# Nanobody mutations against an Achromobacter marplatensis Hpt domain-containing protein

Target, the Hpt domain-containing protein: MPHDPKVPQRGGEASRRADPGPAVPASLRRLFLDTMSSDVATLEQSLAQRDGQAAQLMLHRIRGALAMVKLTEILTRVDAFDTQVRRDGWNEHAFRMASRLMLELRAFLVQV

Starting nanobody, numbered sequentially along the chain: EVQLVESGGGLVQAGGSLRLSCVASGIGADLDFMAWYRQPPGNERDWVATIFRDTTSYADSVKGRFTVSRDNAKNTLYLQMNSLEPEDTATYYCWDFYRDIWGQGTLVTVSS

Predicted structure:
Amino acid sequence: MPHDPKVPQRGGEASRRADPGPAVPASLRRLFLDTMSSDVATLEQSLAQRDGQAAQLMLHRIRGALAMVKLTEILTRVDAFDTQVRRDGWNEHAFRMASRLMLELRAFLVQV
Amino acid sequence: EVQLVESGGGLVQAGGSLRLSCVASGIGADLDFMAWYRQPPGNERDWVATIFRDTTSYADSVKGRFTVSRDNAKNTLYLQMNSLEPEDTATYYCWDFYRDIWGQGTLVTVSS
Repeated sequence: MPHDPKVPQRGGEASRRADPGPAVPASLRRLFLDTMSSDVATLEQSLAQRDGQAAQLMLHRIRGALAMVKLTEILTRVDAFDTQVRRDGWNEHAFRMASRLMLELRAFLVQV
Repeated sequence: EVQLVESGGGLVQAGGSLRLSCVASGIGADLDFMAWYRQPPGNERDWVATIFRDTTSYADSVKGRFTVSRDNAKNTLYLQMNSLEPEDTATYYCWDFYRDIWGQGTLVTVSS
């Protein structure tokens, strides 16, 4: 086996996260940004109000938008959080974890 | 780097009032999405109040007695606490939602 399984570049690959798969299609970019920015803002409002039901609805809409454009890395994180909240409920841990998810969503939207 | 520093805690008799401050410092500091938490002796941190843009929300135990506000010119978050009860005794922390950072806390002791 000439090229064995060591992956020597793991440490120098921080910029690889900027390539999460297919980019948002150019024809959908404006609609996606407008809709996602609105939905993210509504999710923020729901979290500020401690309204778990409203937050869950917005999370569902955000998941759908991400799935439509096949953005698998961020979708995986959103889906994992949604699954956890559906299982465990909107307790204090969930609201604290939501802050980390919101940071990732905002960072993602800057890249689009 | 942003840092949060709480102040204004102290000893007060039941029925009294205190105003806590949380000063944010550092490049990029803002107070767009902030919360107050408290940790009673020997217990976990409990949510107290949240402020996000024009939205404020309060835990049921403090609603009507506590008011969260901010002064963006001073990068300062406030918690006005009125009609204090012994059960309000705790270390109070401010929390920056997006940065997921906490201040060091300020102790409030309410005696009967």

All structures and binding effects described here were predicted by a model, and experiments might show something different.

## Ser57Gly

Ser57, in the nanobody's CDR2, hydrogen-bonded to the backbone of target Ala48 and lay against Gln49. Replacing it with glycine gave a far poorer predicted binder than the parent, the best design so far. The candidate could not be placed reliably on the target. Glycine lacks a hydroxyl and loosens the backbone, which the starting interface may have tolerated badly.

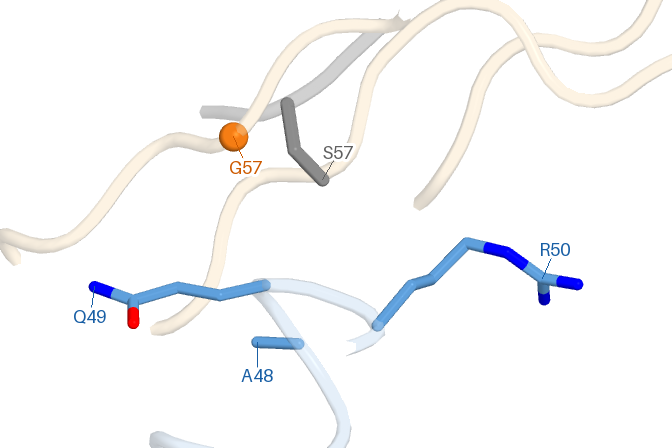
Ser57Gly beside target Ala48, Gln49 and Arg50, with the old side chain gray, the new one orange and target residues blue. Only one of the repeated predictions is pictured each time, with dashes for its possible hydrogen bonds; only those that persist from model to model count as bonds in the text.

## Phe33Ile

Phe33 in CDR1 rested on target Leu47 and Ala48. With isoleucine there, the candidate came out far behind in the prediction, and no dependable binding orientation emerged. Isoleucine is also hydrophobic, but its shorter, branched shape probably could not substitute for a flat ring.

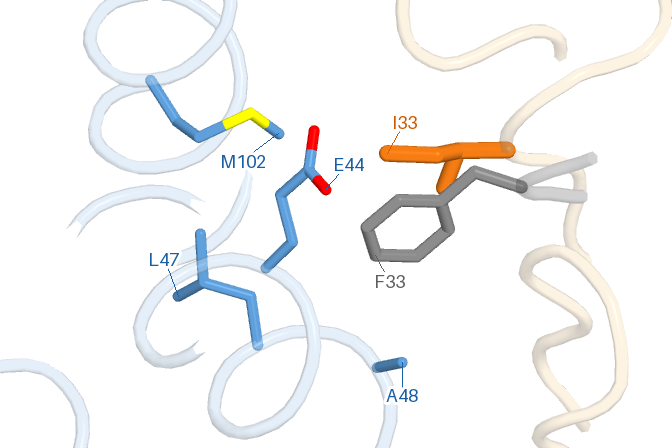
Phe33Ile with target Glu44, Leu47, Ala48 and Met102.

## Phe33Trp and Thr55Ser

This candidate enlarged the ring that touched target Leu47 and Ala48 and trimmed CDR2 Thr55, which hydrogen-bonded to target Gln45 and contacted Gln49. It was a poorer predicted binder than the parent. Its placement was uncertain, leaving the bulkier indole and the missing threonine methyl as possible causes.

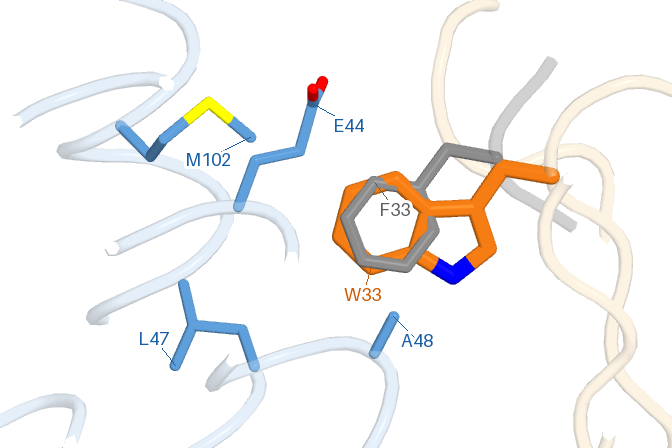
Phe33Trp with target Glu44, Leu47, Ala48 and Met102.

## Asp30Ser and Asp32Leu

Neither of these CDR1 aspartates made lasting contact with the target. Exchanging them for serine and leucine put the candidate far behind in the prediction, without a well-defined complex. Direct contacts did not explain this, although a change in loop shape or charge might have contributed.

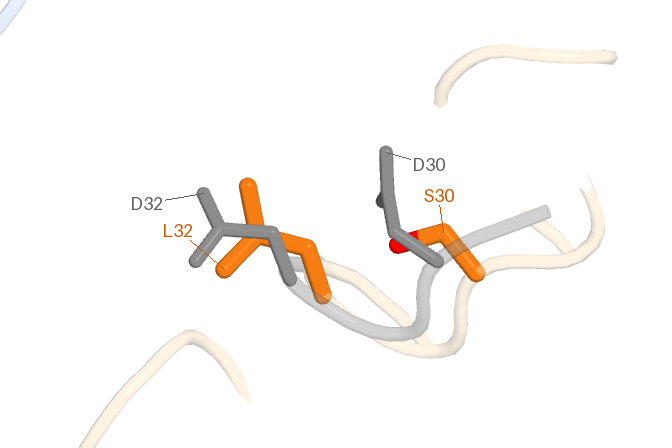
Asp30Ser and Asp32Leu, with no target residue near enough to be drawn.

## Phe33Tyr

A hydroxyl was added to the CDR1 ring that rested on target Leu47 and Ala48. The candidate came out ahead in the prediction and became the parent.

Tyr33 hydrogen-bonded to target Glu44 and packed against Glu44, Met102 and Leu103. The nanobody shifted: its Arg53 formed a salt bridge with Glu44, its Thr55 reached Ala48, and its Phe52 exchanged Glu44 and Gln45 for Leu47, while its Thr50 left Ala48. Tyrosine probably suited this site because it offered both a ring for the nonpolar side chains and a hydrogen-bond donor for the carboxylate.

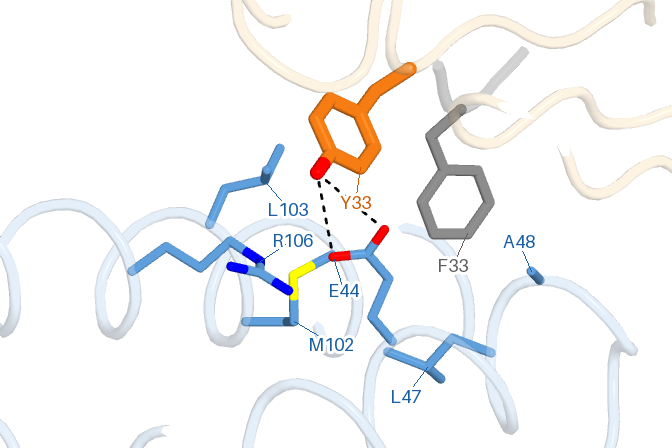
Phe33Tyr with target Glu44, Leu47, Ala48, Met102, Leu103 and Arg106.

## Ser57Gly and Tyr98Thr

In the new parent, Ser57 still bonded to the backbone of target Ala48, and CDR3 Tyr98 leaned on target Leu103. Shortening both yielded a better predicted binder, and both mutations were carried forward.

Gly57 and Thr98 only grazed the target. Elsewhere, nanobody Tyr37 gained a hydrogen bond to target Arg50, Thr50 returned to Ala48 and Phe52 to Glu44, while nanobody Phe97 lost a backbone hydrogen bond to target Arg100. Smaller side chains may have let the neighbors settle, but neither mutation could be credited alone. Since Ser57Gly had set the starting design far back, its effect apparently depended on the surrounding sequence.

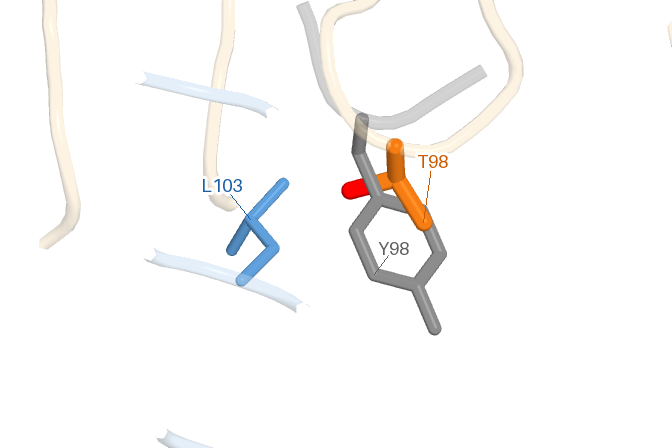
Tyr98Thr beside target Leu103.

## Tyr33Ser and Phe97Ile

Two nanobody rings were removed together: Tyr33, which engaged target Glu44, Met102 and Leu103, and CDR3 Phe97, which lay on target Arg96 and Ser99. The prediction placed this candidate far behind the parent and did not settle on an orientation. Serine was probably too short to cover the tyrosine's site, though the effect of Ile97 could not be separated.

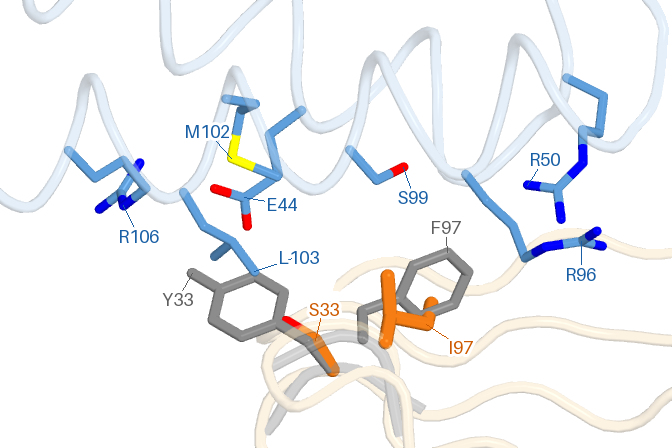
Tyr33Ser and Phe97Ile laid onto the parent's pose, with target Glu44, Arg50, Arg96, Ser99, Met102, Leu103 and Arg106.

## Tyr33Asp

Here Tyr33 alone was changed, giving up its bond to target Glu44 and its packing on Met102 and Leu103. The result was a much poorer predicted binder. The nanobody adopted a different pose, in which Asp33 had no consistent partner. At the original site, aspartate would likely have left the nonpolar surface uncovered and brought a negative charge toward Glu44.

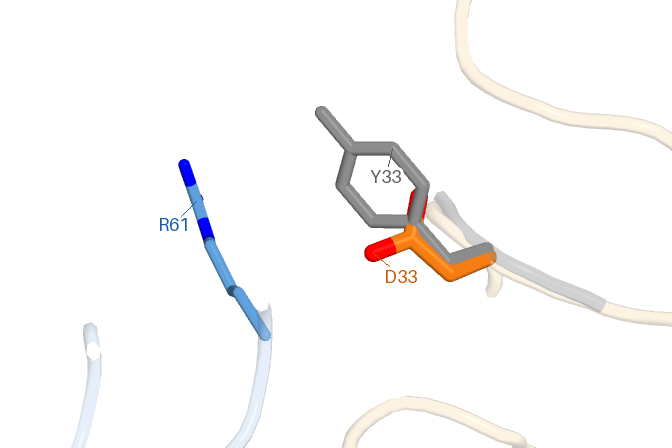
Tyr33Asp near target Arg61, with the parent laid onto the new pose.

## Thr55Ser

Nanobody Thr55, by now packed against target Gln45 and Ala48, was changed to serine on its own. This candidate fell far behind in the prediction and could not be positioned with confidence. Because serine keeps the hydroxyl, the result suggested that threonine's methyl mattered, either for packing or for holding CDR2 in shape.

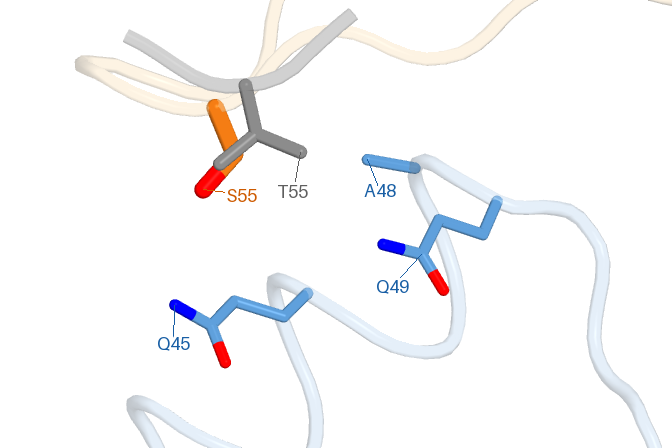
Thr55Ser with target Gln45, Ala48 and Gln49.

## Phe97Val

The CDR3 ring lying on target Arg96 and Ser99 was replaced with valine. A better predicted binder resulted, and it became the parent.

Val97 touched target Ser99 and Leu103, and the backbones of both Val97 and Thr98 hydrogen-bonded to target Arg100. Nanobody Trp95 gained packing on Arg100 and Tyr37 on Arg96, although Trp47 lost contact with target Glu92. The smaller side chain probably allowed CDR3 to sit closer to this helix.

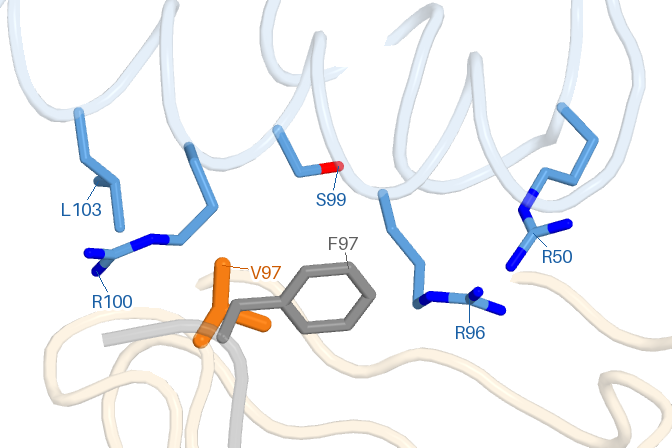
Phe97Val with target Arg50, Arg96, Ser99, Arg100 and Leu103.

## Thr55Gln

Nanobody Thr55, which now contacted target Gln45, Ala48 and Gln49, was lengthened to glutamine. The candidate came out behind in the prediction. Gln55 retained only Gln45, the pose shifted, and nanobody Tyr37 no longer packed on target Glu92. Taken with the serine result, this suggested that threonine's compact, branched shape fitted the end of this helix.

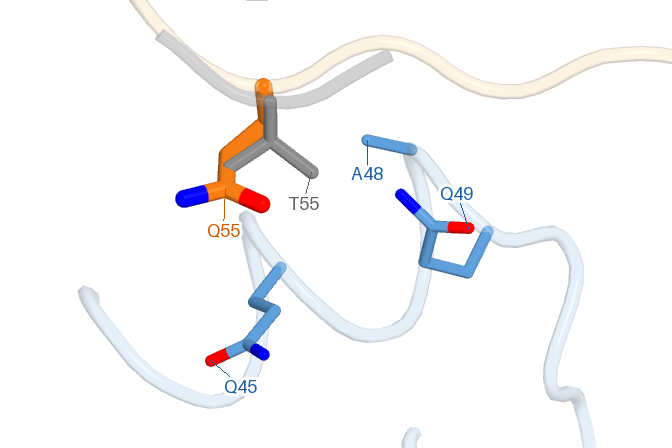
Thr55Gln with target Gln45, Ala48 and Gln49.

## Tyr33Phe and Trp95His

In the parent, Tyr33 hydrogen-bonded to target Glu44 and Arg106 and covered Met102 and Leu103, while CDR3 Trp95 lay against target Arg96 and Arg100. Changing them to phenylalanine and histidine produced a far poorer predicted binder.

The nanobody moved to a different pose, with Phe33 on target Thr35 and Arg61 and His95 making no stable contact. Losing both the hydroxyl and the broad indole face, which suits arginine side chains, may have left too little to hold the original arrangement.

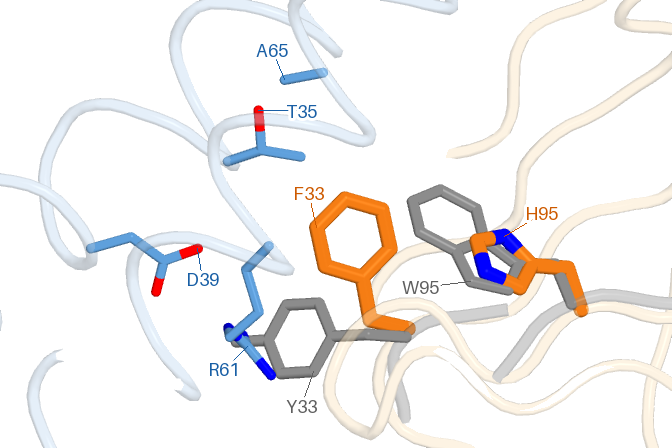
Tyr33Phe and Trp95His with target Thr35, Asp39, Arg61 and Ala65, the parent being laid onto the new pose.

## Tyr33Phe and Val97Phe

This candidate restored both starting phenylalanines. They replaced Tyr33, bonded to target Glu44 and Arg106, and Val97, which touched target Ser99 and Leu103 and bonded to Arg100 through its backbone. In the prediction, it came out behind the parent.

Phe33 occupied the same site without the hydrogen bonds. Phe97 kept the backbone bond but lay on Arg96 and Ser99 again. Nanobody Trp95 and Thr98 lost their contacts with Arg100, and Tyr37 its packing on Glu92. Both reversions probably contributed, since each opposite mutation had helped on its own.

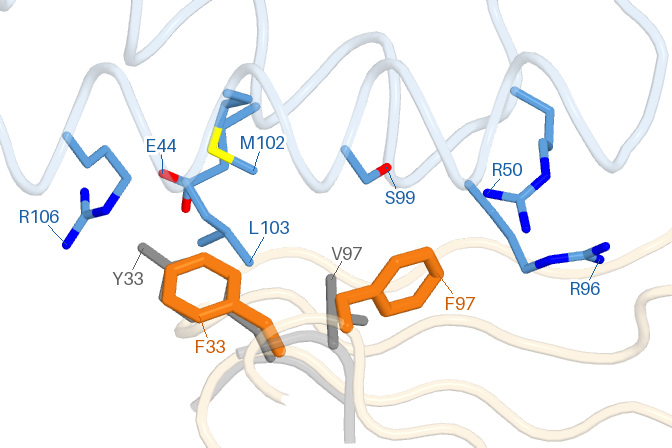
Tyr33Phe and Val97Phe with target Glu44, Arg50, Arg96, Ser99, Met102, Leu103 and Arg106.

## Thr98Tyr

Nanobody Thr98, whose backbone bonded to target Arg100, was returned to tyrosine. The candidate came out roughly level in the prediction, and the parent was retained.

Tyr98 preserved that bond, packed on target Leu103 and the N-terminal stretch from Pro5 to Pro8, and hydrogen-bonded to the Val7 backbone. The added contacts brought no evident benefit, perhaps because that stretch is flexible and costly to hold in place.

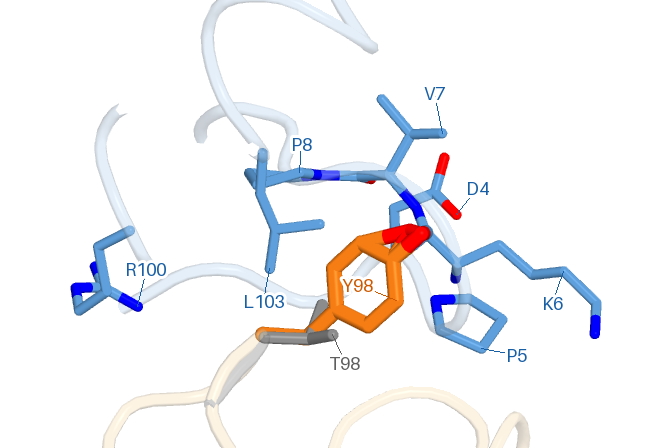
Thr98Tyr with target Asp4 to Pro8, Arg100 and Leu103, the parent being laid onto the new pose.

## Thr56Asp and Arg99Lys

CDR2 Thr56 bonded through its backbone to target Gln49, and CDR3 Arg99 only brushed target Arg100. With aspartate and lysine at these positions, the candidate was a poorer predicted binder. Asp56 kept the backbone bond and Lys99 remained peripheral, so the contacts offered no explanation.

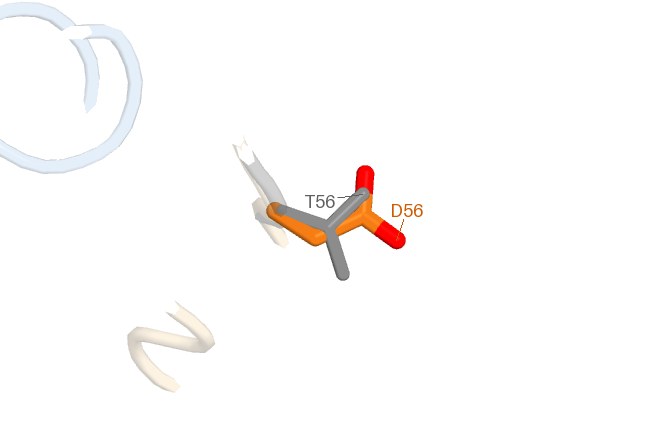
Thr56Asp, with no target residue close enough to be shown.

## Thr98Ser and Asp100Thr

Both CDR3 residues met target Arg100, Thr98 through a backbone hydrogen bond and Asp100 through packing. Their replacement left the candidate far behind in the prediction, with no reliable placement. Position 98 had accepted both threonine and tyrosine, so losing the negative charge near the target's arginines was a plausible cause, but neither mutation was tested alone.

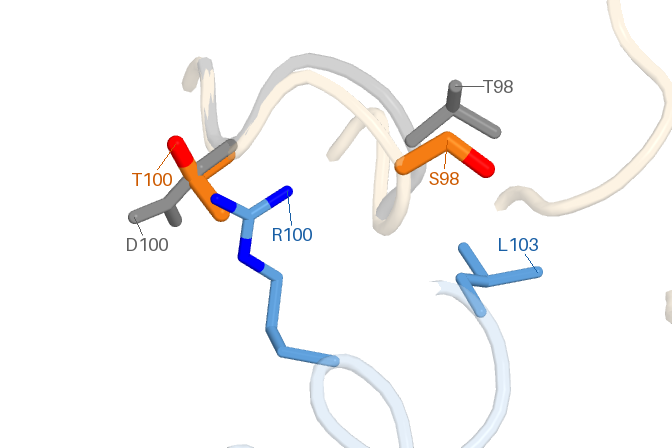
Thr98Ser and Asp100Thr laid onto the parent's pose, with target Arg100 and Leu103.

## Final design and target preferences

The best design carried Phe33Tyr, Ser57Gly, Phe97Val and Tyr98Thr. It was a far better predicted binder than the starting nanobody, and its interface was modelled with confidence.

Final sequence: EVQLVESGGGLVQAGGSLRLSCVASGIGADLDYMAWYRQPPGNERDWVATIFRDTTGYADSVKGRFTVSRDNAKNTLYLQMNSLEPEDTATYYCWDVTRDIWGQGTLVTVSS

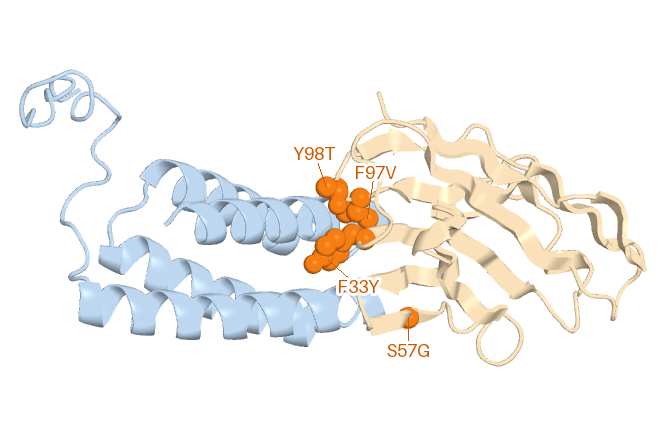
The final complex, with the target pale blue, the nanobody pale orange and side chains that differ from the start as orange spheres.

The predictions favored a nanobody spanning the target helices that carry Glu44 to Gln49 and Glu92 to Arg106. Between them, tyrosine was preferred at nanobody position 33, its ring covering target Met102 and Leu103 and its hydroxyl bonding to Glu44 and Arg106. Along the first helix, the predictions favored compact, branched Thr55. Along the second, they favored small, hydrophobic Val97, with the CDR3 backbone bonded to target Arg100. Position 98 accepted threonine or tyrosine, and Gly57 was accepted only alongside other changes.

Several unchanged nanobody residues completed the modelled interface, though none was varied alone. Phe52 covered target Leu47, Ala48 and Met102, and Arg53 paired with Glu44 despite lying near the like-charged Arg106. Trp47, Trp95 and Trp102 offered aromatic faces to the target's arginines, Asp100 lay against Arg100, and Tyr37 bonded to Arg50 and Glu92.

The predictions argued against an aliphatic or acidic residue at nanobody position 33, serine or glutamine at 55, and a return to phenylalanine at 97. They also favored leaving Asp30, Asp32, Thr56, Trp95, Arg99 and Asp100 unchanged, although that evidence came only from paired mutations.